# Side-chain substitutions in a minibinder against a Rhizobiaceae thermonuclease family protein

Target sequence: MRTLAFDDAEQRAGGQDSFPVSSIDKATRSKARVYRGHYPVCSFPAARRRNCVIDGDTFYLGGDLIRISDIDAPETHPPRCAREADLGDRATTRLSSLLSAGPFQLVRRGRDLDKYGRRLRIVMRDDRSIGGMLVAEGLARPWTGKRRPWCPNGPST

Starting binder sequence: QLTVEEEEDLVDFGLYELRREADRGDDDDDDDDAPPPLQPKSPEARRVYYELLRLAREIERQRRRRGRRPSRRQRRRFRYLYYRMSELFAQQ

The site on this thermonuclease family protein is mostly loops, with exposed rings (F44, P45, H77, P78, Y116, W143) set among many arginines. The 92-residue binder meets it with helix 1, a long aspartate-rich loop and helix 3. All structures and binding effects here are computed with a model, not measured.

Each mutant is built from the best design so far and compared with it. Substitutions are always in the binder, and are kept only if the mutant improves on that design.

## The long loop and the C-terminal end

K41R is predicted to strengthen binding and is kept. The loop lysine only grazes target G154, and the arginine brushes target P152 and P155, while binder P35 gains packing against target R80. Such light contacts do not clearly explain the gain.

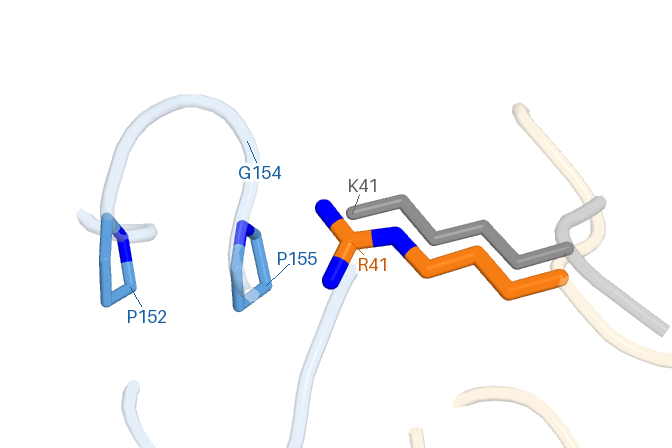
K41R near target P152, G154 and P155, with the old side chain in gray, the new one in orange and target residues in blue. Each close-up shows one of several predicted models, with close polar atoms joined by dashes; the text counts only contacts that most of the models share.

E87Q with F89M leaves predicted binding about the same. Neither side chain at position 87 of helix 3 holds a lasting contact. F89 lies against target R80, and the flexible methionine also reaches target P78, but binder M85 loses its own packing there. The changes may offset each other.

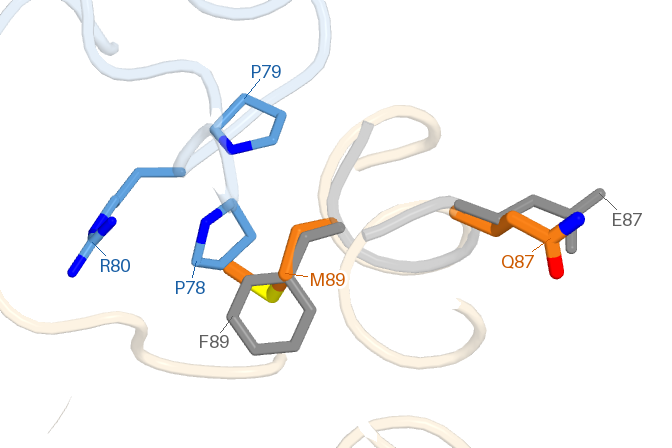
F89M and E87Q, with target P78, P79 and R80.

The mutant carrying D33L and F89Y is expected to be a much weaker binder. Loop residue D33 forms salt bridges with target R67, R118 and R147, which neutral leucine cannot replace. Y89 trades packing on target R80 for P78 and makes a backbone hydrogen bond with C81. Leaving the arginine cluster without its counter-charge is the likelier cause, though the substitutions are not separated.

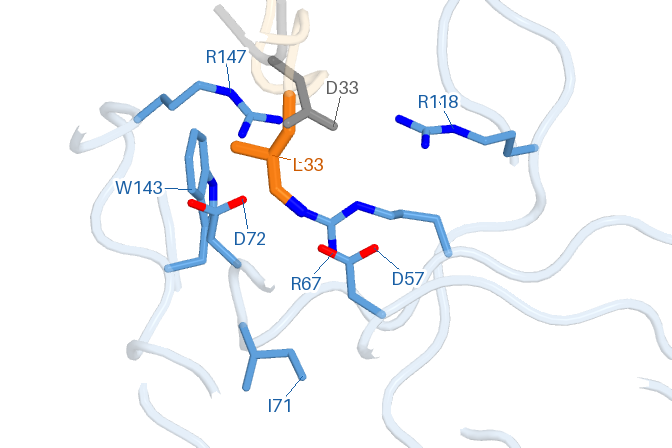
D33L among target residues including R67, R118, W143 and R147.

P37Y with Q92M comes out far behind in the prediction. Proline and tyrosine at 37 both only skim target R80. At the C-terminus, methionine keeps the backbone hydrogen bond with target A82 but loses glutamine's bond to the R80 backbone. Binder D32 and D33 also lose backbone hydrogen bonds, so removing the rigid proline may disturb the loop.

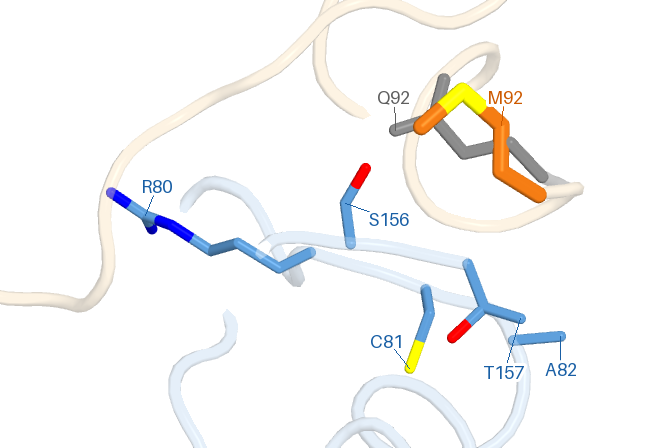
Q92M beside target R80, C81 and A82.

## Helices 1 and 3

Together, D9W and A90Y are predicted to weaken binding greatly. In helix 1, D9 forms a salt bridge with target R48. In helix 3, A90 lightly touches target P79, C81, A82 and A85. The mutant cannot be placed reliably on the target, so its contacts are unknown. Lost charge or added bulk could be responsible.

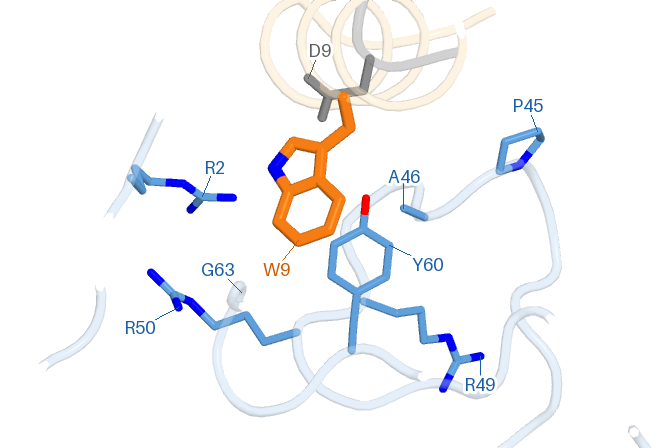
D9W, with target residues including P45, A46, R49 and R50.

Y16M is expected to give a weaker binder. The helix 1 tyrosine rests on target Y116 and hydrogen-bonds to R118. Methionine packs against both and against target L65, but has no hydroxyl for that bond. Binder D33 also loses its salt bridge with target R67. Nonpolar packing alone seems insufficient here.

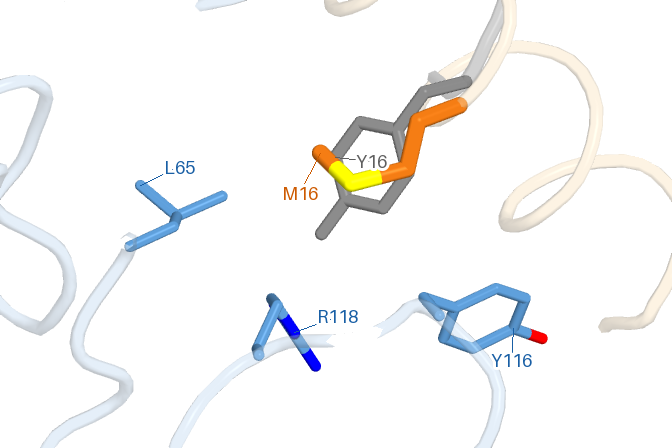
Y16M with target L65, Y116 and R118.

L10F makes little difference to predicted binding. Leucine in helix 1 already covers target P45, and phenylalanine extends the contact to F44. This patch appears to accept either hydrophobic side chain without rewarding the larger.

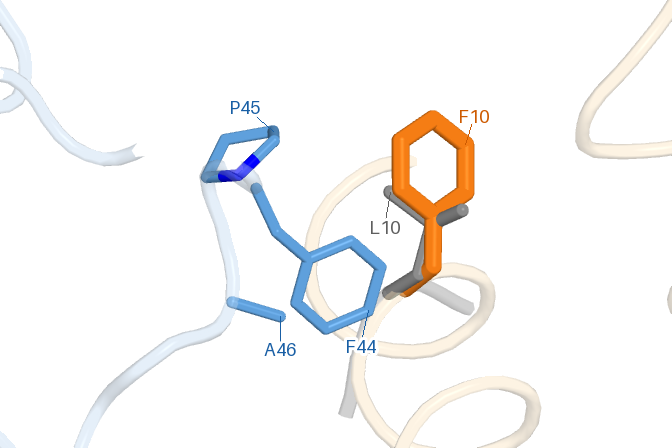
L10F beside target F44, P45 and A46.

Combining E6D and Y82N puts the mutant far behind in the prediction. E6 packs against target F44 and forms a salt bridge with R50, while Y82 in helix 3 lies on target H77 and hydrogen-bonds to its backbone. No dependable pose emerges for the mutant. Both replacements are shorter, so lost reach or lost ring packing may be at fault.

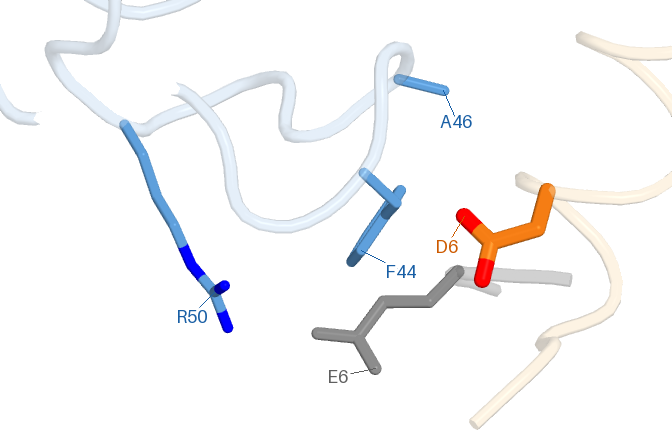
E6D laid onto the earlier design's pose, with target F44, A46 and R50.

With A90L, predicted binding is much weaker. Leucine packs against target P79, but the binder shifts, and its D31 and D32 lose contacts with target W143 and G145. The space that alanine occupies is probably too tight for a large side chain, which would also fit the result for the mutant containing A90Y.

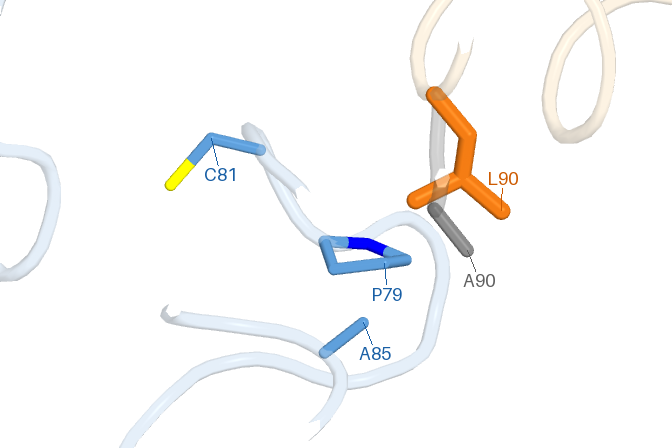
A90L with target P79, C81 and A85.

## The acidic stretch facing target W143 to R147

L10F paired with D31N is expected to bind about as well as the best design so far. F10 covers target P45, as leucine does. D31 packs against and hydrogen-bonds to target W143, whereas asparagine only brushes W143 and G145. Since L10F alone changes little, these aspartate contacts appear dispensable.

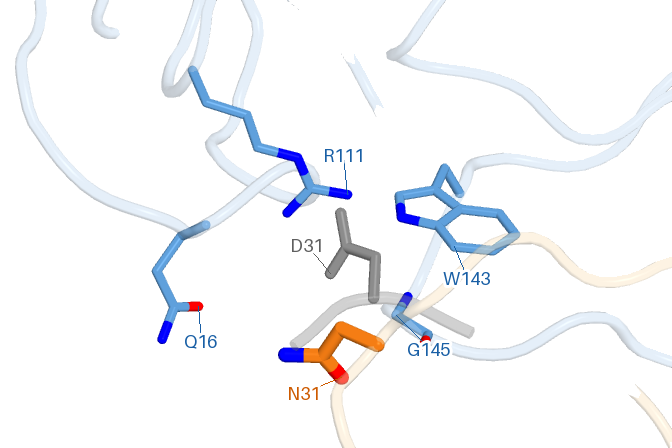
D31N near target R111, W143 and G145.

D32A with A34L comes out behind in the prediction. The backbone hydrogen bond from position 32 to target G145 disappears, as does the packing of binder D31 on target W143. Position 34, previously just grazing target R147, gains a backbone hydrogen bond to it. Side chains can alter backbone contacts by changing a loop's shape, which may be happening here.

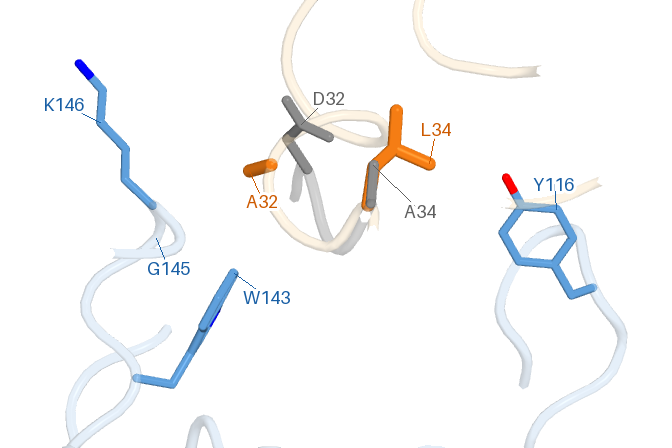
D32A and A34L, with target Y116, W143, G145 and K146.

E5S and A34G together are predicted to weaken binding. Position 5 has no persistent contact before or after. G34 gains a backbone hydrogen bond to target R147, but binder D32 loses its bond with target G145, and binder D33 its salt bridge with target R67. Both mutants that replace A34 disturb neighboring contacts, hinting that alanine suits this loop, though neither isolates it.

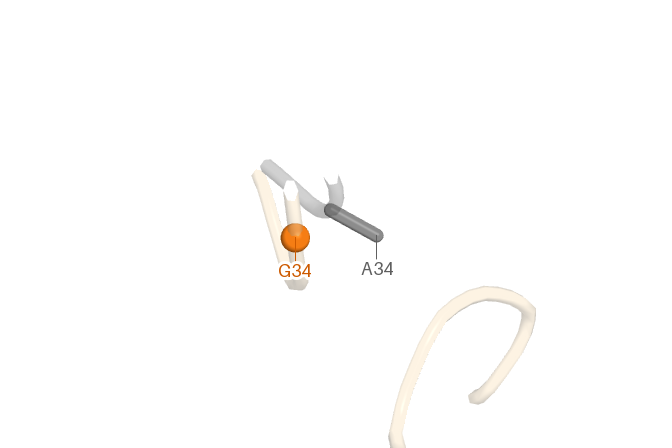
A34G, with no target residue close enough to be drawn.

## Around target E75 to R80

The mutant with E17Q and R54A is expected to be a stronger binder, and both substitutions are carried forward. E17 in helix 1 sits near the like charge of target E75, while neutral glutamine lightly touches E75 and H77. Position 54 in helix 2 stays without a stable contact. Binder D9 and D31 gain salt bridges with target R49 and R111, respectively. Relieved repulsion is a plausible cause, but R54A may contribute by making the binder less positive toward an arginine-rich site.

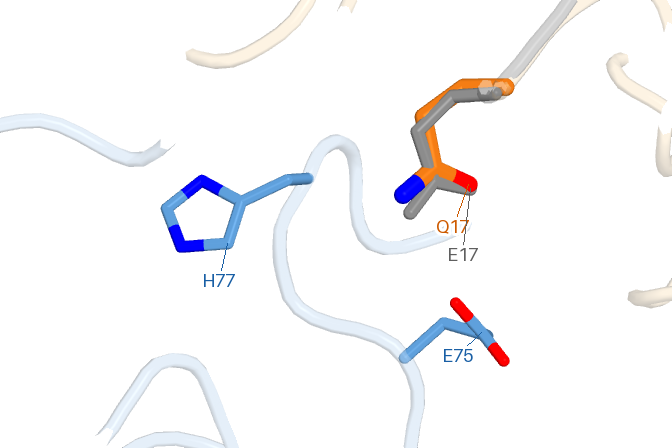
E17Q beside target E75 and H77.

F13I with D32V falls far behind in the prediction. The F13 ring in helix 1 spans target P45, A46 and H77, and D32 makes its backbone bond with target G145. The mutant's pose is too uncertain to show new contacts. Isoleucine may fill the ring's space poorly, or branched valine may distort the loop.

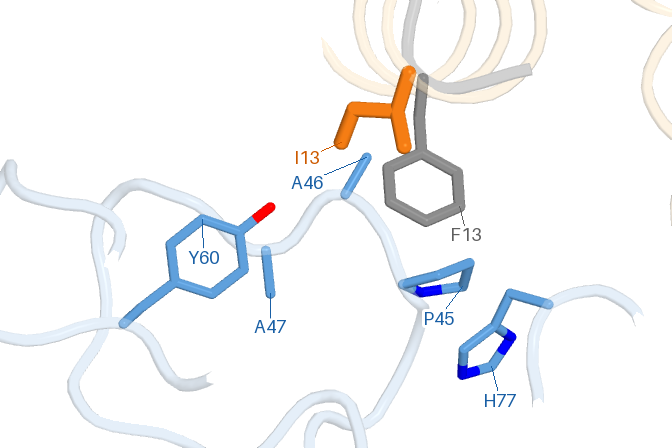
F13I laid onto the earlier design's pose, with target residues including P45, A46 and H77.

Y82F with F89M comes out ahead in the prediction, and both are kept. F82 gives up the hydrogen bond to the backbone of target H77, but stays against that residue and also packs on P45. M89 covers target P78 as well as R80, though it loses a backbone bond with C81. Binder E21 gains a salt bridge with target R80. The earlier mutant containing F89M changed little, which points toward Y82F, but the differing backgrounds leave the credit uncertain.

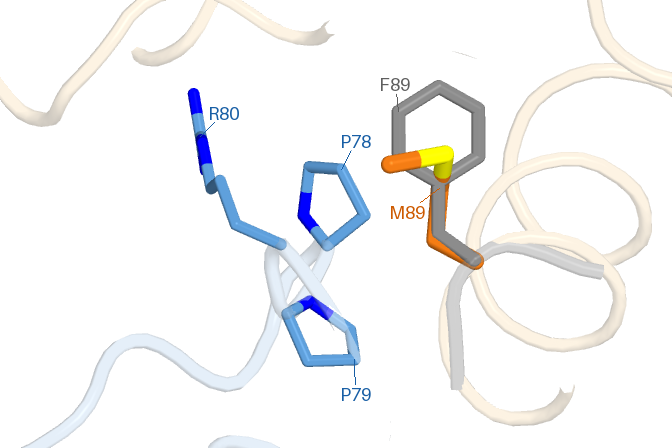
F89M with target P78, P79 and R80.

S86G has no clear effect on predicted binding. Serine in helix 3 packs against target P78, while glycine barely reaches P78 and P79. That small contact apparently contributes little.

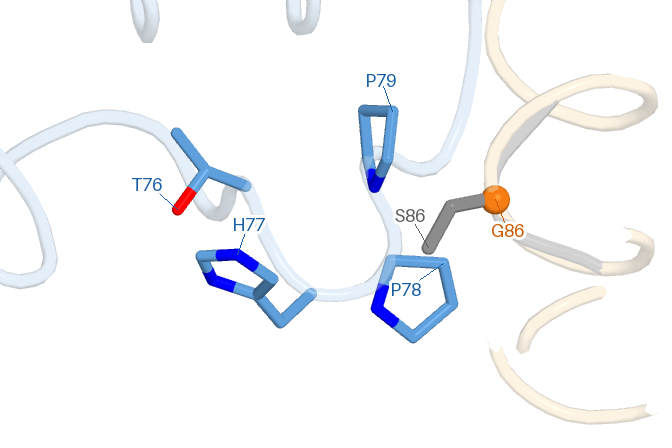
S86G near target T76, H77, P78 and P79.

## What this target wants from a binder

The best design overall carries E17Q, K41R, R54A, Y82F and F89M, and is expected to be a much stronger binder than the starting design.

Final binder sequence: QLTVEEEEDLVDFGLYQLRREADRGDDDDDDDDAPPPLQPRSPEARRVYYELLALAREIERQRRRRGRRPSRRQRRRFRYLFYRMSELMAQQ

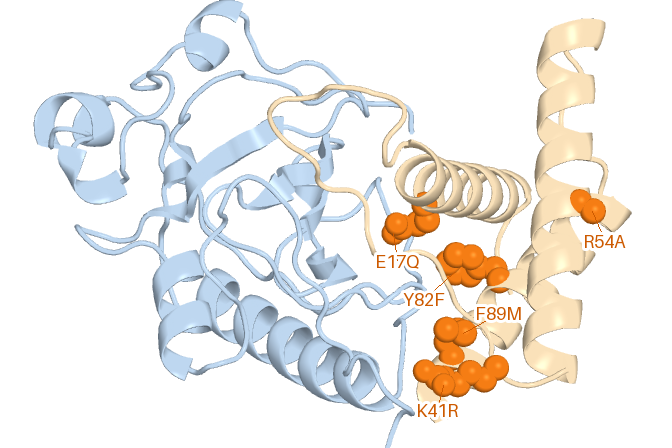
The final complex, with the target in pale blue, the binder in pale orange and side chains that differ from the start as orange spheres.

The predictions favor acidic binder residues facing the target's arginines: D33 at R67, R118 and R147, E6 at R50, and D9 at R48. Near target E75, they favor a design with neutral glutamine at binder position 17. Arginine is preferred to lysine at binder position 41.

Nonpolar contacts complete the modelled interface. Binder F13 and F82 set aromatic rings against target P45 and H77, leucine or phenylalanine serves at position 10, and M89 covers target P78 and R80. Binder position 16 does better with tyrosine than methionine, probably because it both packs on target Y116 and hydrogen-bonds to R118.

The clearest thing to avoid is bulk at binder position 90. The predictions also discourage removing the charge at 33, shrinking the rings at 13 and 82, and altering D32, A34, P37 or Q92, although these warnings rest on paired substitutions.